# Nanobody substitutions against the sulfur carrier protein TusA

Target, TusA from Gilliamella: MKADKELNTTGLRCPEPIMMVRKTMRELAVGQVLLVIADDLATTRDIPSFCRHMDHELLSSQIECPPFYYWIKKMH

Starting nanobody, numbered sequentially: QVQLQESGGGLVQAGGSLRLSCAASGTDDSLNVMGWYRQAPGKEREFVATITRGGMPIYADSVKGRFTISRDNAKNTVYLQMNSLKPEDTAVYYCAVIESYGYVTMYWGQGTQVTVSS

Co-folded model of the target and the binder:
Amino acid sequence: MKADKELNTTGLRCPEPIMMVRKTMRELAVGQVLLVIADDLATTRDIPSFCRHMDHELLSSQIECPPFYYWIKKMH
Amino acid sequence: QVQLQESGGGLVQAGGSLRLSCAASGTDDSLNVMGWYRQAPGKEREFVATITRGGMPIYADSVKGRFTISRDNAKNTVYLQMNSLKPEDTAVYYCAVIESYGYVTMYWGQGTQVTVSS
């Protein structure tokens, strides 16, 4: 699956990665996909939680080893 | 079903350069991330560099400014140009790819030895 926008949050720690994700999602059109790249372990909890609360779809993630990758579809 | 063919490792003096290549076969539309990890004797495997299908490179701090990752999407091949090599760069370097088709799968190469002598 291809991403419409890529966001690098490596080197940042909670709450900075999730704040950047929230801001960037506002800039997307419905149906677009954001690829988030992170190395903060907090994102393994925070990004799925954000997607559930905002009703966005977490299409896929790779969290087995750093850096972590999250594909998020804007649903609203 | 993704197969990885690594090349380019070897022995080099400190300050020298090497270029690693890894060709992926099996599918070309689902390889979203390609990259390199390394493992030195007695240490855990560590991230070196990855590059997205869109061309965004990510580097470990220890290699920034010395290593350059690139990919050729038409050939499904990732390259690692390693300049200004140091003895601490000595490790087995593993090609890694992330295939996302239905769900995410991470594939690993068998590794290529890089040895940097002082």
């Amino acid at each position: 699956m291809k991403a419409d926008k890529e966001l690098n949050t490596t080197g940042l720690r909670c709450p900075e990665p999730i704040m950047m994700v929230r801001k960037t999602m506002r800039e997307l059109a419905v149906g677009q996909v954001l690829l988030v790249i992170a190395d903060d372990l907090a994102t393994t909890r925070d990004i799925p939680s954000f997607c559930r609360h905002m009703d966005h779809e977490l299409l896929s993630s790779q969290i087995e080893c750093p850096p972590f990758y999250y594909w998020i579809k804007k649903m609203h | 079903q993704v197969q990885l063919q690594e090349s380019g490792g070897g022995l080099v003096q400190a300050g020298g350069s090497l270029r690693l290549s890894c060709a992926a076969s099996g599918t070309d539309d689902s390889l979203n991330v390609m990259g390199w990890y390394r493992q030195a004797p007695g240490k855990e495997r560590e991230f070196v560099a990855t590059i997205t299908r869109g061309g965004m490179p990510i580097y470990a701090d220890s290699v920034k400014g010395r290593f350059t990752i690139s990919r050729d999407n038409a050939k499904n091949t990732v390259y690692l140009q390693m300049n200004s090599l140091k003895p601490e760069d000595t490790a087995v370097y593993y090609c890694a790819v992330i295939e996302s088709y239905g769900y995410v799968t991470m594939y690993w190469g068998q590794g290529t030895q890089v040895t940097v002598s002082s």

All structures, and all verdicts on whether a substitution strengthened, weakened or maintained binding, came from computation rather than measurement.

## Variant 1: R53L and G102R

The binder's Arg53, in CDR2, lay near the like-charged target Lys2, while Gly102 in CDR3 made no lasting contact. Together, R53L and G102R were predicted to stabilize the complex, and this variant became the template. Leu53 packed against Lys2, whereas Arg102 found no steady partner. Trading repulsion for contact with the lysine's aliphatic stem probably helped, though neither substitution was tested alone.

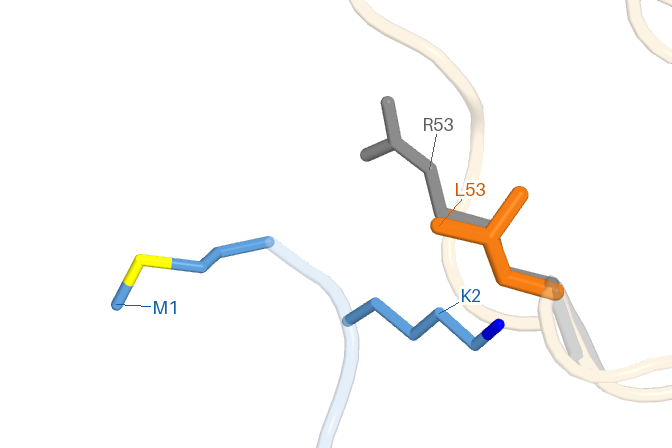
R53L beside target Met1 and Lys2, with the old side chain gray, the new one orange and target residues blue. Throughout, dashed lines are the polar contacts of just the one model drawn; the text goes by what most predictions agree on, which may be fewer bonds.

## Variant 2: T52L and G54H

In CDR2, Thr52 hydrogen-bonded to target Glu6 and packed against it and Leu35; the backbone of Gly54 also bonded to Glu6. Predicted stability was essentially unchanged, so the template stayed. Leu52 lost the hydrogen bond but reached target Ile37. His54 kept the backbone bond, packed on Glu6 and bonded to the backbone of target Ala3. These gains may have offset the missing hydroxyl.

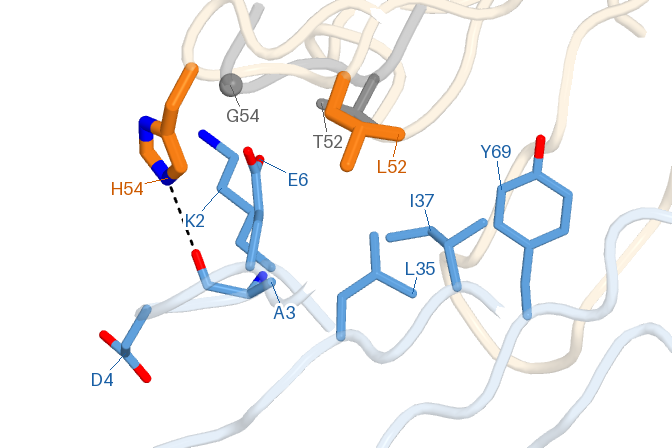
T52L and G54H among target residues including Ala3, Glu6, Leu35 and Ile37.

## Variant 3: I58Q

Ile58 of CDR2 rested on target Asn8 and Ile37. Replacing it was predicted to destabilize the complex greatly. Gln58 touched only Ile37, and the binder's Met56 also lost Asn8. A flexible, polar amide was probably a poor substitute for a branched hydrocarbon on this part of the target's sheet.

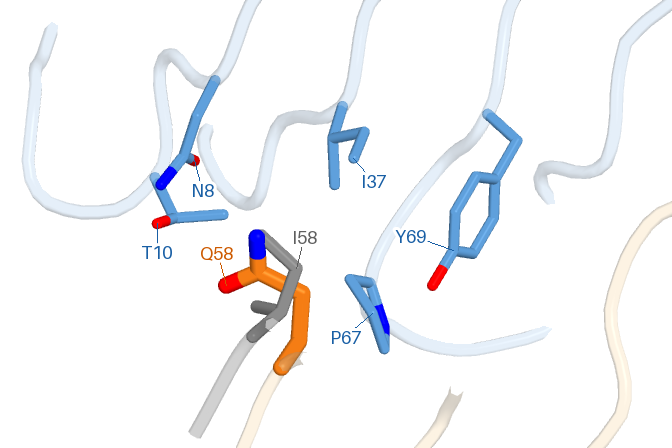
I58Q with target Asn8, Thr10, Ile37, Pro67 and Tyr69.

## Variant 4: N32L

Asn32, in CDR1, hydrogen-bonded to the backbone of target Met1. N32L was predicted to stabilize the complex and was carried forward. Leu32 gave up that bond and packed on target Trp71. Covering the indole with a nonpolar side chain was likely worth more than a hydrogen bond to a potentially mobile chain terminus.

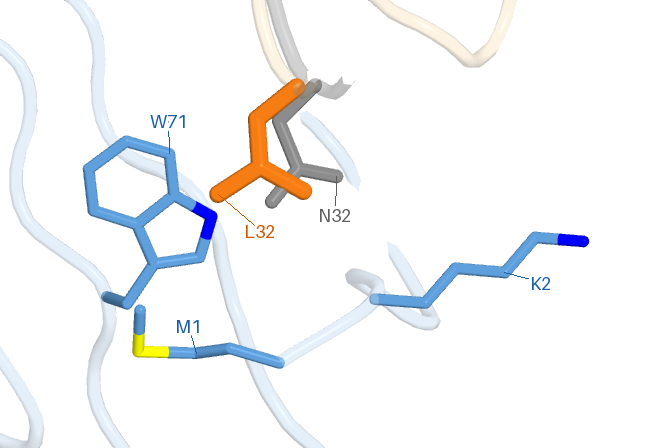
N32L near target Met1, Lys2 and Trp71.

## Variant 5: M56F and M106F

Met56 in CDR2 lay across target Glu6 and Asn8, and Met106 in CDR3 touched target Gln62. A large destabilization was predicted for the pair. Phe56 traded Glu6 for target Ile37, Phe106 added target Cys65, and the binder's Val104 lost target Trp71. Rigid rings may have fitted less well than pliable methionines, but the contacts did not explain so large a penalty.

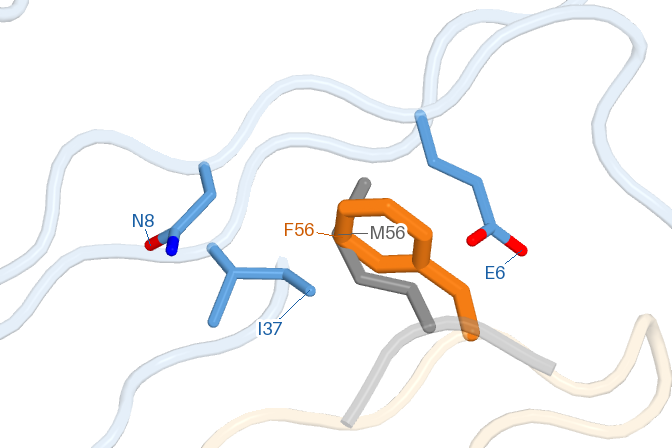
M56F with target Glu6, Asn8 and Ile37.

## Variant 6: T52V

The binder's Thr52 hydrogen-bonded to target Glu6 and packed on it and Leu35. Valine, despite its similar shape, was predicted to destabilize the complex severely. Val52 retained only Leu35, and the binder's Ile58 lost target Asn8. Swapping a hydroxyl for a methyl probably deprived the carboxylate of a partner, without the compensating contacts seen in variant 2.

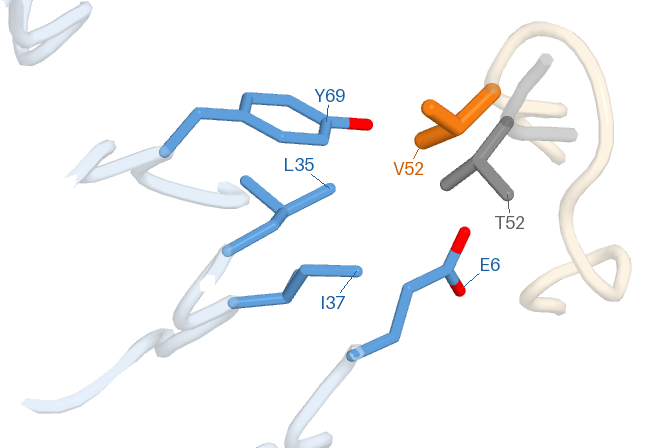
T52V with target Glu6, Leu35, Ile37 and Tyr69.

## Variant 7: V33P, L53E and I98D

Val33 in CDR1 packed on target Tyr69, Leu53 only grazed target Lys2 in this model, and Ile98 in CDR3 lay against target Gln62 and Tyr69. The three substitutions were predicted to destabilize the complex sharply, and the binder shifted on the target. Pro33 kept Tyr69, but Glu53 merely brushed Lys2 and Glu6, and Asp98 scarcely reached isoleucine's former partners. A carboxylate beside an aromatic surface was one plausible cost among several.

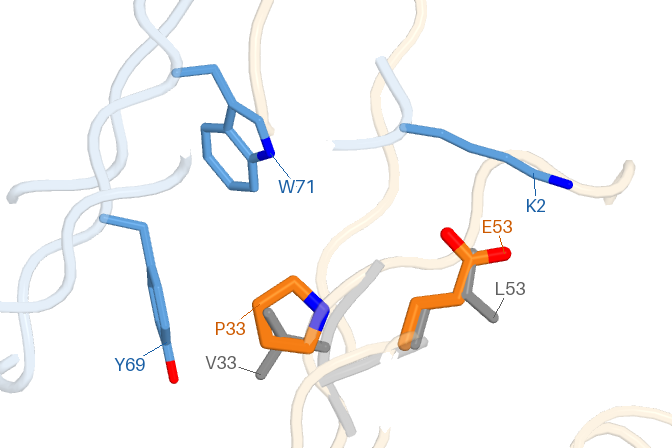
L53E and V33P with target Lys2, Tyr69 and Trp71.

## Variant 8: G54Y

In this model the binder's Gly54 made only glancing contact with target Glu6. G54Y was predicted to destabilize the complex, even though Tyr54 packed on target Ala3 and Glu6. The contacts offered no explanation. The CDR2 turn may prefer glycine's backbone freedom, although histidine had been tolerated alongside Leu52.

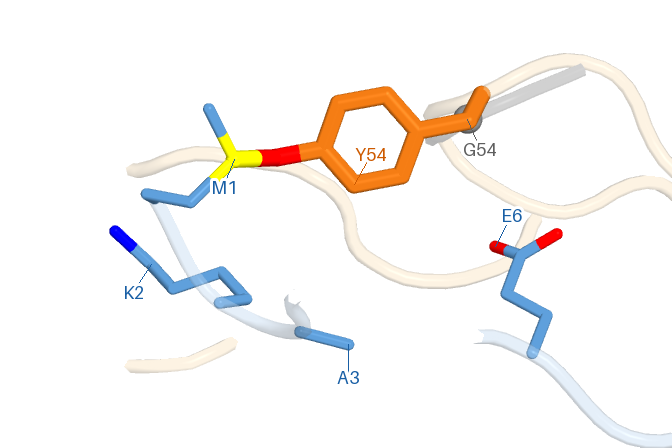
G54Y near target Met1, Lys2, Ala3 and Glu6.

## Variant 9: P57E and Y101R

Neither Pro57 in CDR2 nor Tyr101 in CDR3 touched the target consistently. Their joint replacement was predicted to stabilize the complex, giving a new template. The binder's Glu57 and Arg101 made no steady contacts either. Elsewhere, its Gly54 regained the backbone bond to target Glu6, its Trp108 bonded to target Glu64, and its Tyr37 lost a bond to target Pro66. The benefit was presumably indirect, through loop conformation or electrostatics.

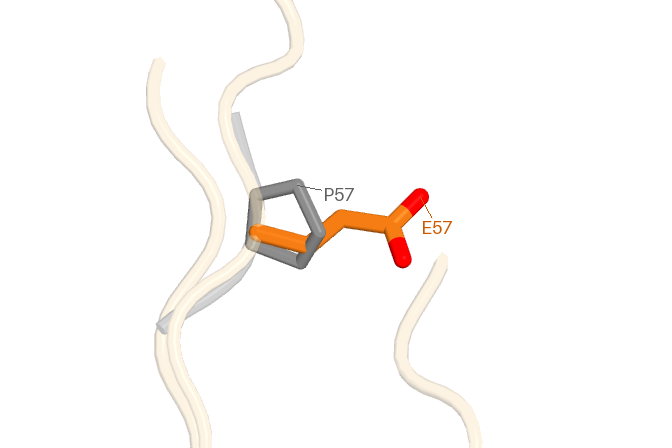
P57E, with no target residue near enough to be drawn.

## Variant 10: D29F, Y103P and V104A

Asp29 in CDR1 and Tyr103 in CDR3 had no regular target partners, while Val104 packed on target Met1, Ser60 and Trp71. The combination was predicted to stabilize the complex and became the template. Phe29 made no steady contact and Pro103 only skimmed Ser60. Ala104, however, kept Trp71 and formed backbone hydrogen bonds to Ser60 and target Gln62. The binder's Leu32, Ile58 and Arg102 also gained target Lys2, Thr10 and Met1, respectively. A smaller side chain next to a stiffening proline may have let CDR3 settle against the target strand, though no substitution could be credited individually.

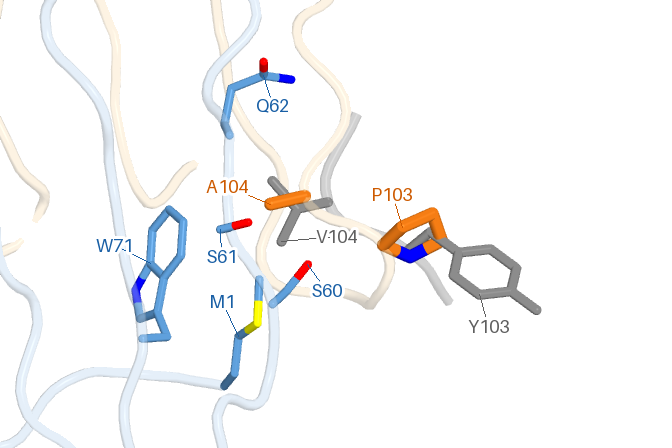
V104A and Y103P with target Met1, Ser60, Ser61, Gln62 and Trp71.

## Variant 11: S30P and I58V

Ser30 in CDR1 hydrogen-bonded to target Lys2, and Ile58 covered target Asn8, Thr10 and Ile37. Destabilization was predicted for this variant. Pro30 packed on Lys2 without the hydrogen bond, and the shorter Val58 missed Asn8, as glutamine had. Either loss could have been responsible.

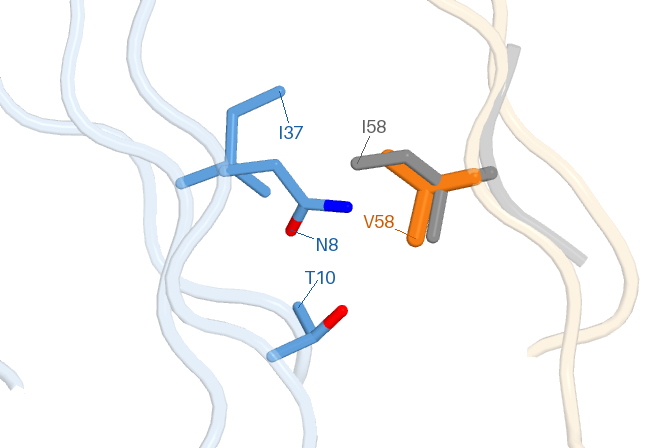
I58V with target Asn8, Thr10 and Ile37.

## Variant 12: L32Q and I98T

The binder's Leu32 packed on target Met1, Lys2 and Trp71, and its Ile98 on target Gln62, Tyr69 and Trp71. These substitutions were predicted to destabilize the complex substantially. Gln32 bonded to the Met1 backbone, as asparagine once had, but lost Lys2, while Thr98 no longer reached Trp71. New hydrogen bonds apparently could not repay a more polar covering over the aromatic patch.

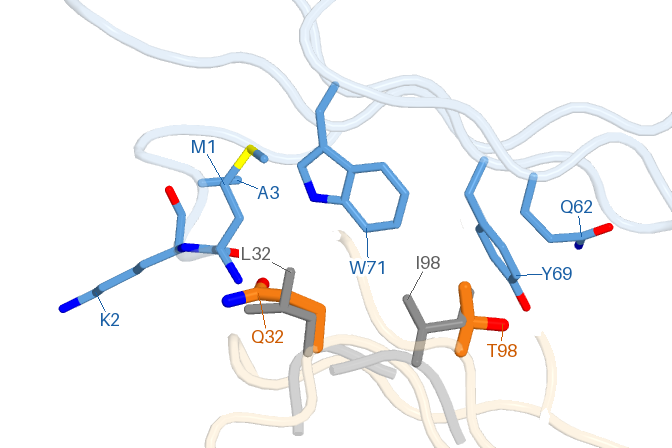
L32Q and I98T among target residues including Met1, Lys2, Tyr69 and Trp71.

## Variant 13: T50V and I98P

Thr50 in CDR2 hydrogen-bonded to target Tyr69, which Ile98 also touched along with target Gln62 and Trp71. The complex was predicted to be destabilized. Val50 could not make the bond and hardly touched Tyr69 or target Pro67, and Pro98 lost Trp71. Both changes loosened the hold on the aromatic pair, so either may have contributed.

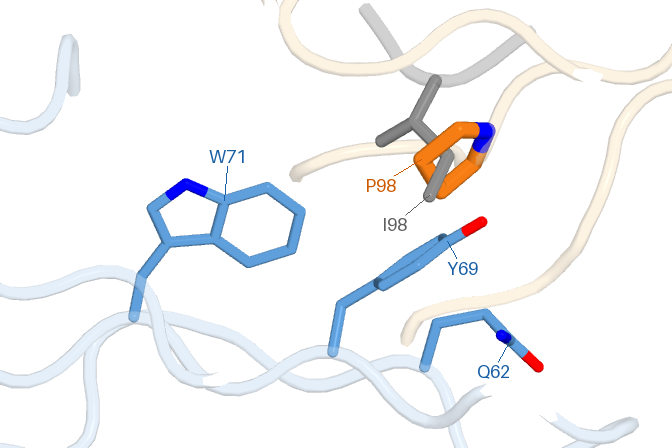
I98P with target Gln62, Tyr69 and Trp71.

## Variant 14: T52I and M56V

The binder's Thr52 hydrogen-bonded to target Glu6, and its Met56 spanned Glu6 and target Asn8. T52I with M56V was predicted to destabilize the complex. Ile52 touched only target Leu35, Val56 only Glu6, and the binder's Gly54 lost its backbone bond. Stripping Glu6 of both hydrogen bonds from CDR2 was a likely cost, as was the loss at Asn8.

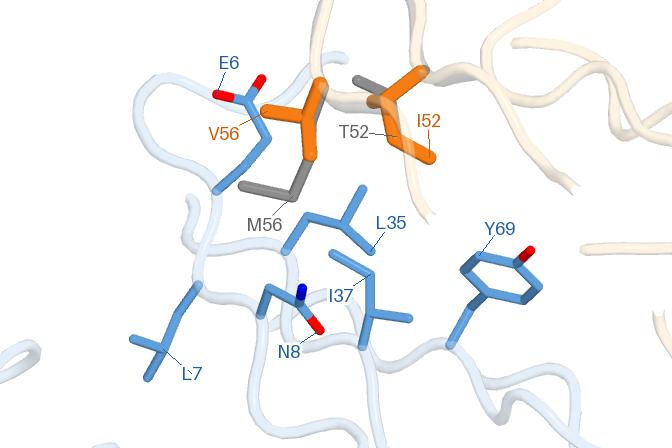
T52I and M56V among target residues including Glu6, Asn8 and Leu35.

## Variant 15: M56K

Here Met56, the binder's bridge between target Glu6 and Asn8, was replaced alone. The prediction was a less stable complex. Lys56 packed on Glu6 without forming a salt bridge, and it lost Asn8. Like phenylalanine and valine, it held only one of methionine's two partners, suggesting that spanning both mattered more than offering an opposite charge.

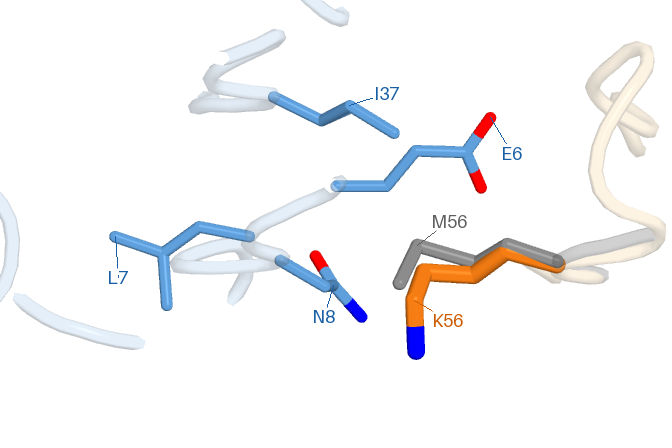
M56K with target Glu6, Leu7, Asn8 and Ile37.

## Variant 16: G54F and R102Q

The binder's Gly54 bonded through its backbone to target Glu6. By now its Arg102 packed on target Met1 and Leu59, hydrogen-bonded to the Leu59 backbone and formed a salt bridge with target Glu57. Changing both was predicted to destabilize the complex. Phe54 kept its bond and packed along target Asp4, Lys5 and Glu6, while Gln102 retained everything except the salt bridge. The binder's Leu32 also lost its packing on Met1, Lys2 and Trp71. The missing charge, the bulkier turn or both may have been the cause.

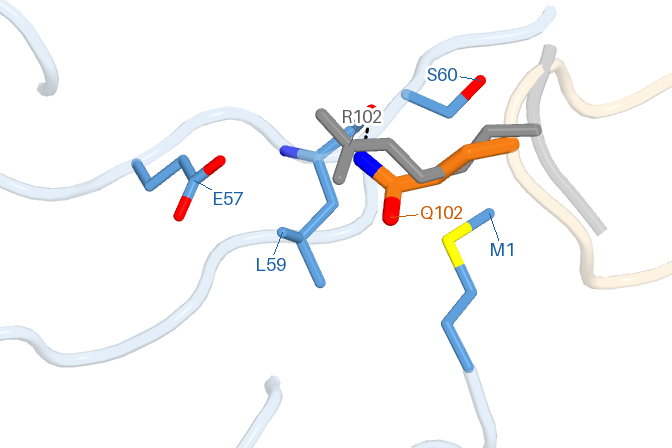
R102Q with target Met1, Glu57, Leu59 and Ser60.

## Variant 17: G54T and A104S

Both binder residues made backbone hydrogen bonds, Gly54 to target Glu6 and Ala104 to target Ser60 and Gln62; Ala104 also packed on target Trp71. A steep fall in complex stability was predicted. Thr54 bonded to Glu6 through its side chain instead, but Ser104 lost both bonds and Trp71, only brushing target Ser61 and Gln62. A hydroxyl may have been unwelcome against the indole, although threonine could also have strained the CDR2 turn.

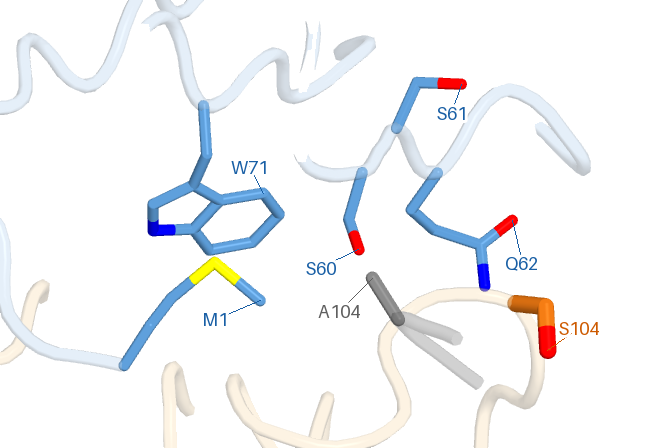
A104S with target Met1, Ser60, Ser61, Gln62 and Trp71.

## Variant 18: R102M and M106E

In CDR3, Arg102 engaged target Met1, Glu57 and Leu59, and Met106 packed on target Gln62. Replacing them was predicted to destabilize the complex strongly. Neither Met102 nor Glu106 held a steady contact, and CDR1 lost interactions with target Met1 and Lys2. Removing a positive charge and adding a negative one probably suited this acidic face poorly.

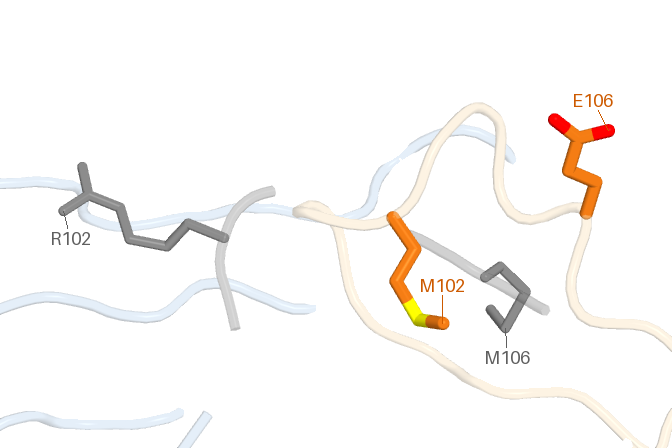
R102M and M106E, with the old binder laid onto the new pose and no target residue close enough to be drawn.

## The final design

Variant 10 was the best overall, carrying D29F, N32L, R53L, P57E, Y101R, G102R, Y103P and V104A. Its interface was modelled with confidence, and its complex was predicted to be far more stable than the starting one.

Final sequence: QVQLQESGGGLVQAGGSLRLSCAASGTDFSLLVMGWYRQAPGKEREFVATITLGGMEIYADSVKGRFTISRDNAKNTVYLQMNSLKPEDTAVYYCAVIESRRPATMYWGQGTQVTVSS

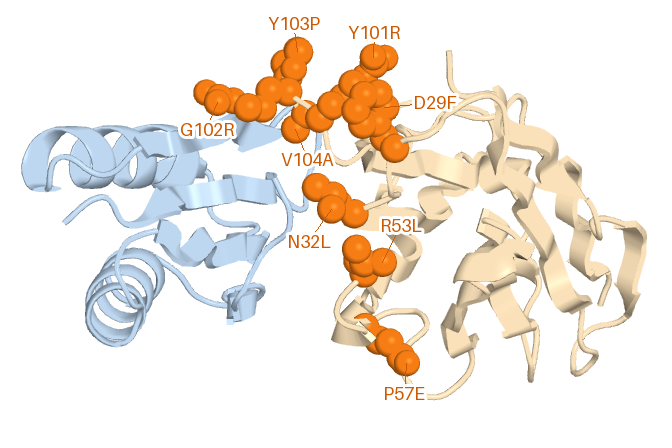
The final complex, with the target pale blue, the binder pale orange and side chains that differ from the start as orange spheres.

## What the predictions favored against TusA

The predictions favored nonpolar cover for target Tyr69 and Trp71, supplied by the binder's Leu32, Val33, Ile98 and Ala104, with Thr50 hydrogen-bonding to the tyrosine. On the strand carrying target Glu6 and Asn8, they favored a hydroxyl at binder position 52, glycine at 54, a flexible methionine at 56 and an isoleucine at 58 that also reached target Thr10 and Ile37. These four positions and position 32 were each tested by single substitutions; the other preferences were less certain.

In CDR3, the best model placed a small residue at 104 with its backbone bonded to target Ser60 and Gln62, an arginine at 102 paired with target Glu57, and Met106 on Gln62. Beside target Lys2 it had a neutral leucine at 53 and a hydrogen-bonding serine at 30. The framework residues Tyr37, Phe47 and Trp108, never varied, rested on the target's Cys65–Pro67 loop.

The predictions generally disfavored polar side chains over the aromatic patch, shorter or more polar residues at binder position 58, aromatic rings at 54, and uncompensated loss of hydrogen bonds to target Glu6. Variants that put a carboxylate at binder position 98 or 106 also fared poorly, though always in combination with other substitutions.